User: The target is a Streptomyces RICIN domain-containing protein: PAPPAPPASGTYRYRNGNNGKCITQVFGSSDFGDCSDGSARWTVQGRSDGSFKLVNQQSGQCLYSNGLGQAVFVGDCAQDIGRIWRTGANGSLRSDLGGGCLDLGMASGLVTKSCGGEASQRWTRQS

The starting binder is a nanobody: QLQLQESGPGLVKPSETLSLTCTVSGGSINFDNNLWGWIRQPPGKGLEWIGHIYDGGKAKYEPSLENRVTISVDTSKNQFSLKLSSVTAADTAVYYCARGRRRTGKNHRGQGTLVTVSS

In silico complex, binder last:
């Protein structure tokens, strides 16, 4: 069977279901901040298997996981599995590296955690 | 207004440790949504994040550099520092210290200092 279609290409903000903040970037780290921030916009770079990379519009760098339970970073777009994301259930963003869902970190920006359907793992895509 | 100034040797031999200090003036080093960090620009390449200090002493480092880099802060001198061990020619770059604001992605950075790794 054919792989699922990738999300429509374009530049979007991703707003968290728990705190209403958007995915942003500070240095090489992900964060959550005001959705009007210049680093809040991410370009979807779709892949043929239905997965995608998220490229920060301001920096040109890719959102990447360093493994389940670890901080999510922003760095040069490489072909490693940590930069590959998929839309999961309930608006989640799932990493191909370890299968975790993008979630809020305590004081350290964003992390991936086991997917559990919490509001903090729900990311509403908006333009 | 906040100013950041890099200082340290401009020439480092291969296998040695690159050591730089950032002196902050026009404001104090604090961690109230501030991150204090280092970036670099190798010749002909874009800016590369090295790492930063947040929350009074916690560090995040670029994963490929993590085992060679230490960033430290001395708030009594209003300075923070970079040590990068076991350098090679690939570490030649203009090094900048910077203050980042959490959640906005905006940066203040210094003028930069060239560090050349050469025999």
């Amino acid at each position: 069977p054919a792989p699922p279609a990738p999300p429509a290409s374009g530049t979007y903000r991703y707003r968290n279901g728990n705190n209403g903040k958007c995915i942003t970037q500070v240095f090489g780290s992900s964060d959550f901040g005001d959705c009007s921030d210049g680093s809040a916009r991410w370009t979807v770079q779709g892949r043929s298997d239905g997965s995608f990379k998220l490229v920060n519009q301001q920096s040109g760098q890719c959102l990447y996981s360093n493994g389940l339970g670890q901080a999510v970073f922003v760095g040069d777009c490489a072909q490693d599995i940590g930069r590959i994301w998929r839309t999961g259930a309930n608006g989640s963003l799932r990493s191909d590296l370890g299968g975790g869902c993008l979630d809020l970190g305590m004081a350290s920006g964003l992390v991936t955690k086991s997917c559990g359907g919490e509001a903090s793992q729900r990311w509403t895509r908006q333009s | 207004q906040l100013q950041l100034q890099e200082s340290g040797p401009g020439l480092v031999k291969p296998s040695e440790t690159l050591s730089l200090t950032c002196t902050v003036s026009g404001g104090s080093i604090n961690f109230d949504n501030n991150l204090w960090g280092w970036i670099r620009q190798p010749p002909g390449k874009g800016l590369e994040w090295i790492g930063h200090i947040y929350d009074g002493g916690k560090a995040k480092y670029e994963p490929s550099l993590e085992n060679r880099v230490t960033i430290s802060v001395d708030t009594s001198k209003n300075q923070f520092s970079l040590k990068l061990s076991s350098v090679t020619a690939a570490d030649t770059a203009v090094y900048y210290c910077a203050r980042g604001r959490r959640r906005t992605g905006k940066n203040h950075r210094g003028q930069g200092t060239l560090v050349t790794v050469s025999s």

How does it sit on the target?

Model: All structures and binding changes here are computed predictions, not observations. Numbering is sequential along each chain, without an antibody scheme.

The binder's Leu35, Trp49, His52, Ala98 and Asn107 surround target Phe27, while its Pro63 rests against target Tyr64 and Phe73. Binder Lys60 hydrogen-bonds to target Ser29, and Arg102, in CDR3, forms a salt bridge with target Asp31.

User: In CDR2, Asp55 grazes target Ala107 and Lys60 bonds to Ser29. Is predicted binding better after Asp55Trp with Lys60Tyr, or not?

Model: It's worse, and the mutant has no reliable pose. Two bulky aromatics may fit poorly here, but their effects can't be separated.

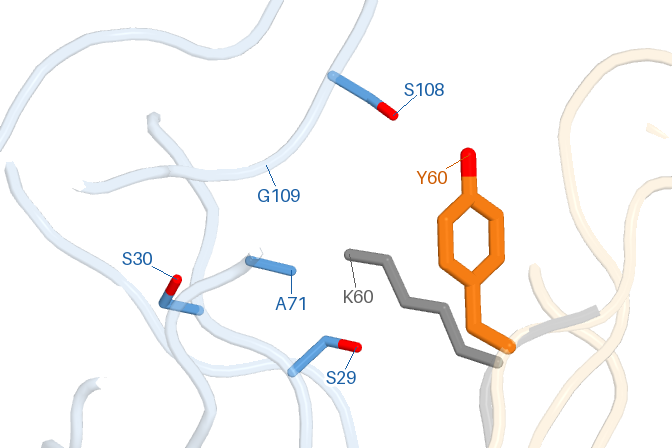
Lys60Tyr, with the old side chain gray, the new one orange, and target residues including Ser29 and Ala71 blue. Dashes in these pictures mark polar contacts in a single prediction; the description keeps to bonds found in a majority of the models.

User: Binder Asn107 lies against target Phe27. Is Asn107Val predicted to be better, worse, or the same as the parent sequence?

Model: Better, so it is carried forward. Valine keeps the Phe27 contact, and the backbone of binder Thr104 gains a hydrogen bond to target Gln58. A compact nonpolar side chain probably suits the ring better than an amide.

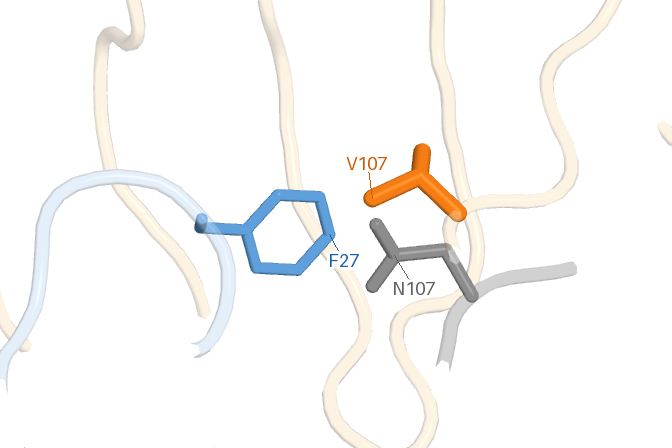
Asn107Val beside target Phe27.

User: Binder Lys60 bonds to target Ser29, and Arg101 brushes target Val26. Is Lys60Gln with Arg101Ile predicted to be an improvement?

Model: Yes, and both join the parent sequence. Gln60 keeps the Ser29 bond and adds packing against target Phe73, while Ile101 still only brushes Val26. That suggests glutamine contributes, though neither mutation is tested alone.

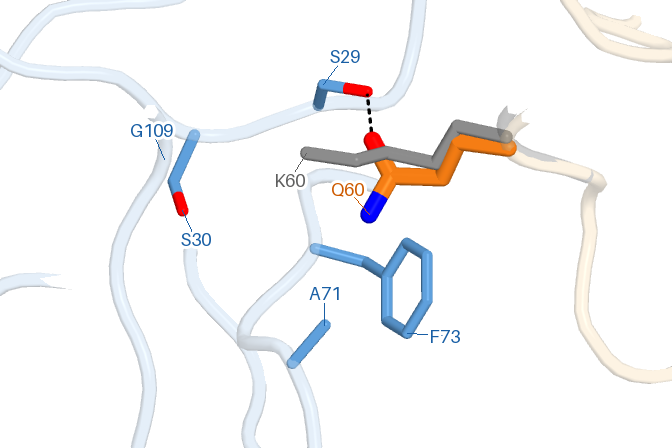
Lys60Gln near target Ser29, Ala71 and Phe73.

User: Binder Arg102 pairs with target Asp31. Is Arg102His a predicted gain-of-affinity mutation?

Model: No, modelled affinity falls sharply. Histidine makes a hydrogen bond to Asp31 in place of the salt bridge. Binder Arg103 gains contacts with target Asp31 and Gly33, but Thr104 loses its Gln58 bond. A shorter, mostly neutral side chain probably serves this acidic spot less well.

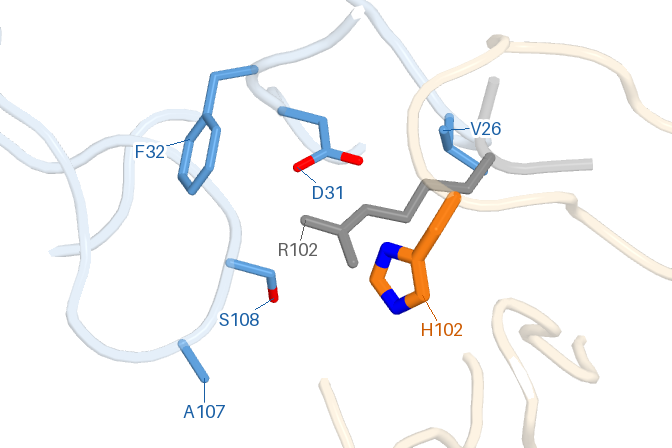
Arg102His near target Asp31, Ala107 and Ser108.

User: Binder Gly100 lightly touches target Val26 and Phe27. Weaker or stronger in the prediction: the binder with Gly100Ile?

Model: Much weaker, as modelled, with no dependable pose. There may be too little room for a large side chain, or the loop may need glycine's flexibility.

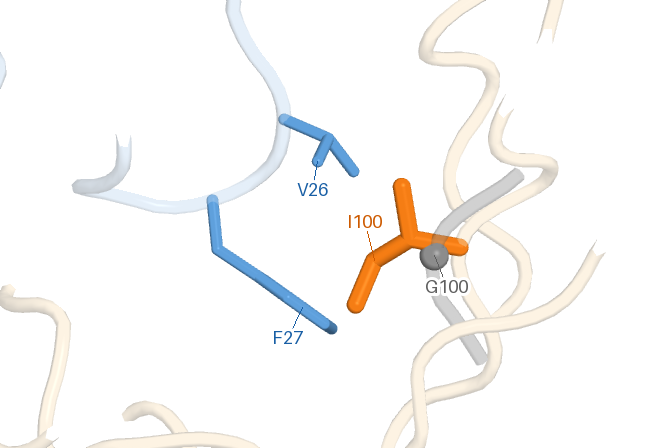
Gly100Ile laid onto the parent's pose, beside target Val26 and Phe27.

User: Binder Thr104 bonds through its backbone to target Gln58. Is predicted binding better after Thr104Gln?

Model: No, it's worse. Gln104 loses that bond and only skims target Asp37. Binder Arg103 takes over the Asp31 salt bridge from Arg102 and contacts target Phe32. The loop seems to rearrange, but these exchanges don't clearly explain the decline.

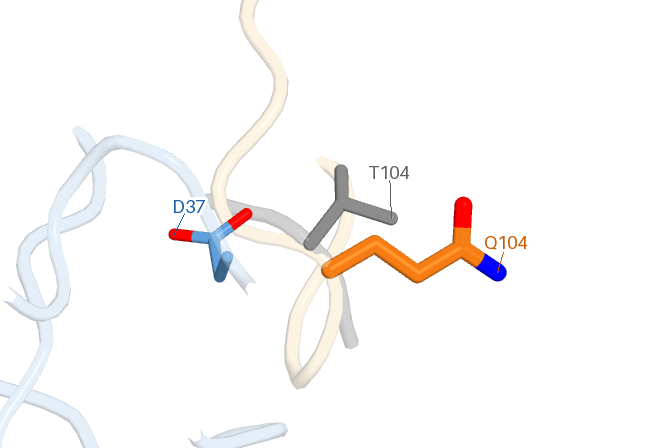
Thr104Gln near target Asp37, with the parent laid onto the mutant's pose.

User: Binder Val107 rests on target Phe27. Is Val107Tyr expected to bind better, worse, or the same?

Model: Worse. Tyrosine still meets Phe27, but binder Ile39 loses its contact with that ring, and Thr104 its Gln58 bond. Binder Pro63 and Arg103 gain contacts with target Tyr64 and Asp31, respectively. The larger side chain may be shifting the binder out of a snugger fit.

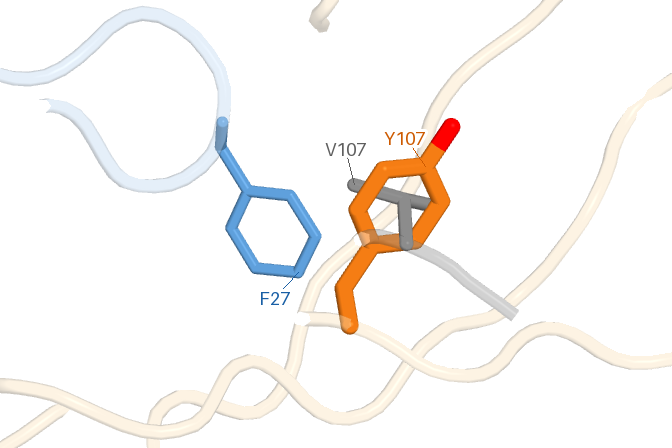
Val107Tyr beside target Phe27.

User: Binder Gln60 reaches target Ser29 and Phe73. Is Gln60Asn predicted to improve on the parent sequence?

Model: No, it's a step backward. Asparagine hardly reaches Ser29 and loses both the hydrogen bond and the Phe73 packing. It carries the same amide on a chain one carbon shorter, so reach probably matters.

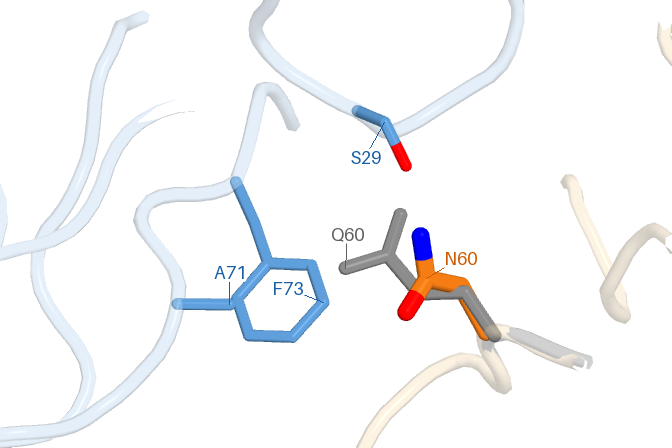
Gln60Asn near target Ser29, Ala71 and Phe73.

User: Binder His52 sits against target Phe27, and Asp55 grazes target Ala107. Does His52Met with Asp55Phe gain predicted affinity?

Model: No, computed affinity drops greatly, and no trustworthy pose emerges. Losing histidine's ring beside Phe27 may hurt, though the new phenylalanine could also be responsible.

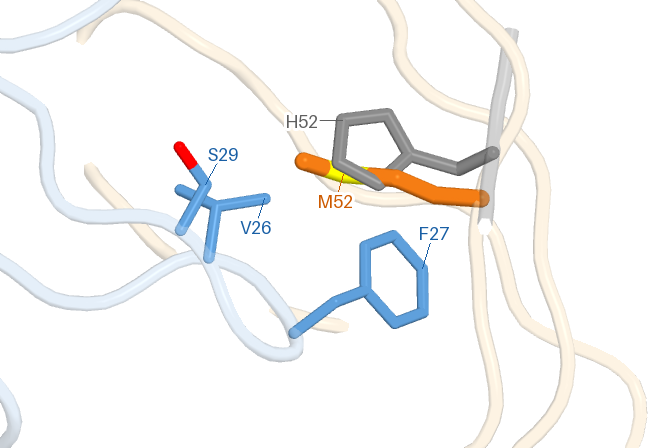
His52Met near target Val26, Phe27 and Ser29.

User: Binder Leu35 presses on target Val26 and Phe27, which Gly100 just touches. Weaker or stronger: Leu35Ile with Gly100Leu?

Model: Predicted to be much weaker. Both new side chains pack against those residues, and binder Trp49 and His52 add contacts. However, binder Ile39 loses Phe27 and Gln60 loses Phe73. Bulk at 100 may displace the binder, consistent with Gly100Ile, although Leu35Ile could contribute.

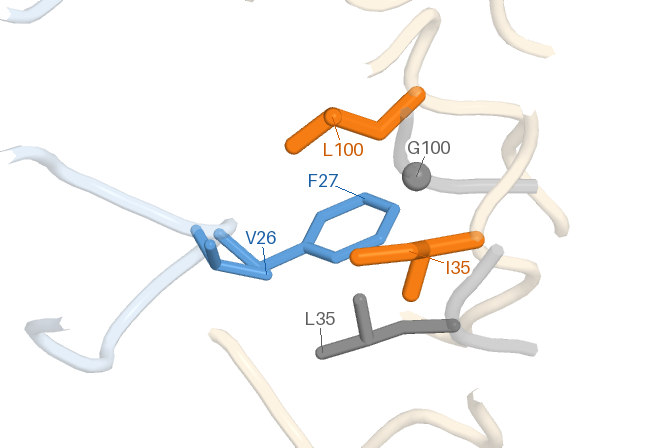
Leu35Ile and Gly100Leu beside target Val26 and Phe27.

User: Binder Tyr61 skims target Phe73, and Gly105 skims target Gln25, Val26, Ser39 and Gln58. Is predicted binding better after Tyr61Ile with Gly105Met?

Model: No, it's far worse, and the mutant can't be placed with confidence. Methionine might crowd the target, or Tyr61 might support the binder's fold. Such light contacts don't settle it.

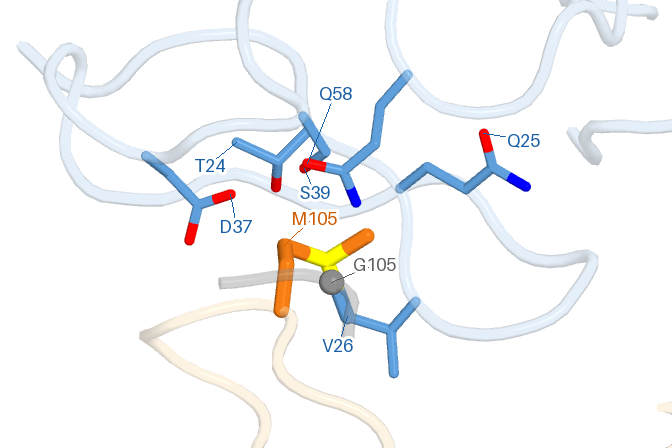
Gly105Met near target Gln25, Val26, Ser39 and Gln58.

User: Binder His52 contacts target Phe27, and Thr104's backbone bonds to target Gln58. Is His52Tyr with Thr104His predicted to be better, worse, or the same?

Model: Far worse, without a convincing pose. Tyrosine may be too large for the space beside Phe27, but the mutation at 104 could matter too.

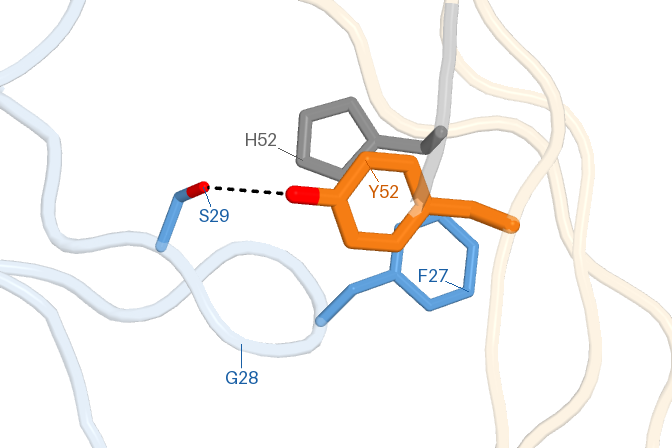
His52Tyr near target Phe27, Gly28 and Ser29.

User: Binder Gly37 just reaches target Phe27, which His52 lies against. Is Gly37Asn with His52Thr a predicted improvement?

Model: No, a large step backward, with the pose left uncertain. Asparagine may put a polar group too near the ring, while threonine may be too short to cover it.

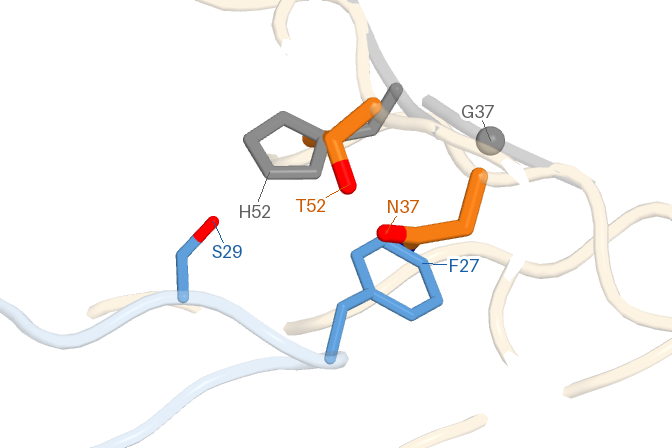
His52Thr and Gly37Asn laid onto the parent's pose, near target Phe27 and Ser29.

User: Binder Val107 makes a nonpolar contact with target Phe27. Is Val107Lys expected to gain affinity?

Model: No, predicted affinity falls steeply, and there is no reliable pose. A long, charged side chain is probably costly to bury in this hydrophobic cluster.

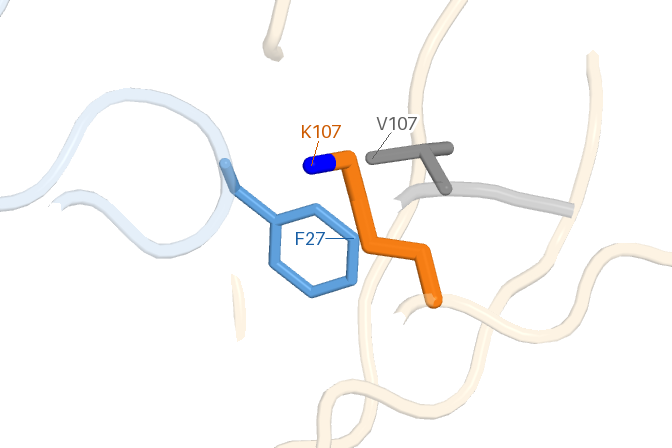
Val107Lys beside target Phe27.

User: Binder Arg102 has its salt bridge to target Asp31. Weaker or stronger: the binder with Arg102Asn?

Model: Much weaker in the prediction, with no settled placement. Like histidine, asparagine lacks arginine's reach and dependable positive charge, which may explain both results.

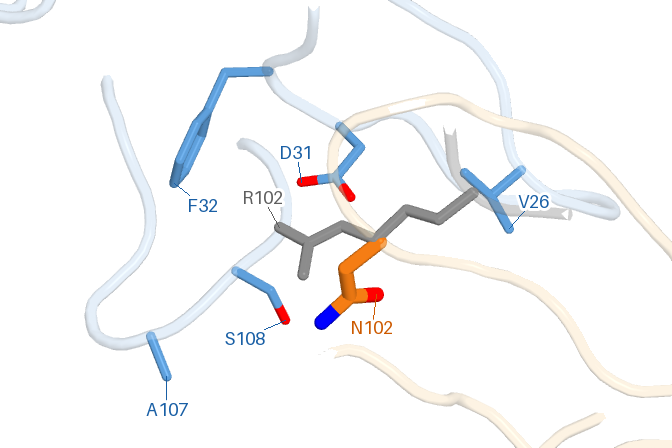
Arg102Asn near target Asp31, Ala107 and Ser108.

User: With binder Arg102 on target Asp31 and Val107 on target Phe27, is predicted binding better after Arg102Pro plus Val107Ile?

Model: No, it's far worse, and the pose is unresolved. Proline removes the charge and constrains the backbone, making it the likelier cause. Isoleucine's own effect is unknown.

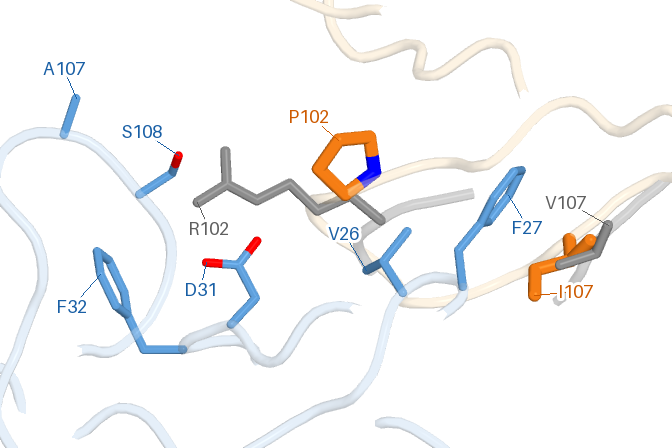
Arg102Pro and Val107Ile near target Phe27, Asp31 and Ser108.

User: Binder Arg103 brushes target Asp37 and Gly38, while Thr104's backbone bonds to target Gln58. Is Arg103Gly with Thr104Ile predicted to be better, worse, or the same?

Model: Better, and both are kept. Gly103's backbone hydrogen-bonds to target Thr24 and Asp31. Ile104 gives up the Gln58 bond and only grazes target Gln25, Val26 and Asp37. Binder Gly105 gains a backbone bond to Asp37, and Pro63 regains contact with target Tyr64. Glycine may let the loop lie closer to the target, though neither mutation can be credited alone.

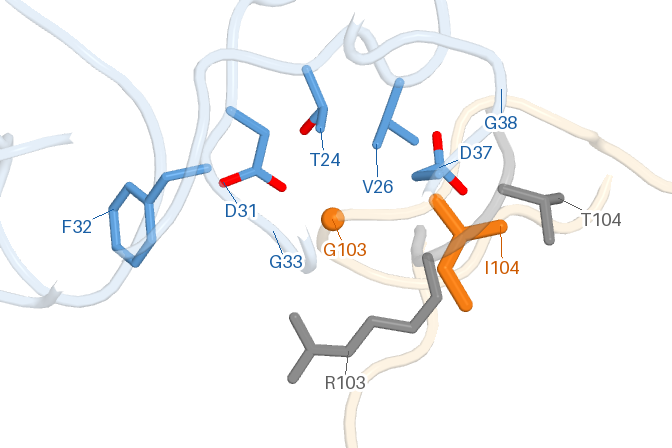
Arg103Gly and Thr104Ile near target Thr24, Asp31 and Asp37.

User: Which design is best overall?

Model: The one carrying Lys60Gln, Arg101Ile, Arg103Gly, Thr104Ile and Asn107Val: QLQLQESGPGLVKPSETLSLTCTVSGGSINFDNNLWGWIRQPPGKGLEWIGHIYDGGKAQYEPSLENRVTISVDTSKNQFSLKLSSVTAADTAVYYCARGIRGIGKVHRGQGTLVTVSS

It is predicted to bind far better than the starting design, and its modelled interface is confident.

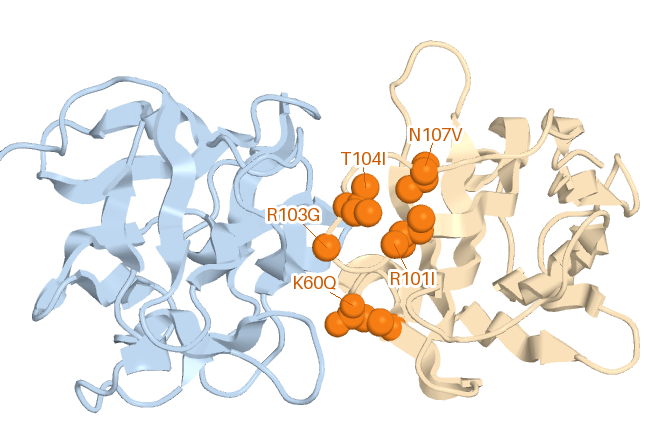
The final complex, with the target pale blue, the binder pale orange, and side chains that differ from the start as orange spheres.

User: What does this target want from a binder?

Model: The predictions favor a close-fitting, largely nonpolar pocket for target Phe27, built from binder Leu35, Ile39, Trp49, His52, Ala98 and Val107. At 107, compact valine does better than asparagine, tyrosine or lysine.

Beside that pocket, they favor glutamine at binder position 60, long enough to reach target Ser29 and Phe73. Binder Pro63 packs against target Tyr64, Asn66 and Phe73, and Glu62 hydrogen-bonds to Tyr64, though neither position is varied.

In CDR3, they favor backbone hydrogen bonds from Gly103 and Gly105 to the target's polar patch of Thr24, Asp31 and Asp37. They also favor keeping binder Arg102, since every mutant replacing it fares far worse. In the final design, however, it lies against target Ser108 instead of pairing with Asp31, so the salt bridge may not be its whole value.

The predictions argue against bulk at binder position 100, a shorter amide at 60, and a large or charged residue at 107. Replacing binder His52, Gly37 or Gly105 also looks risky, though that evidence comes only from paired mutations.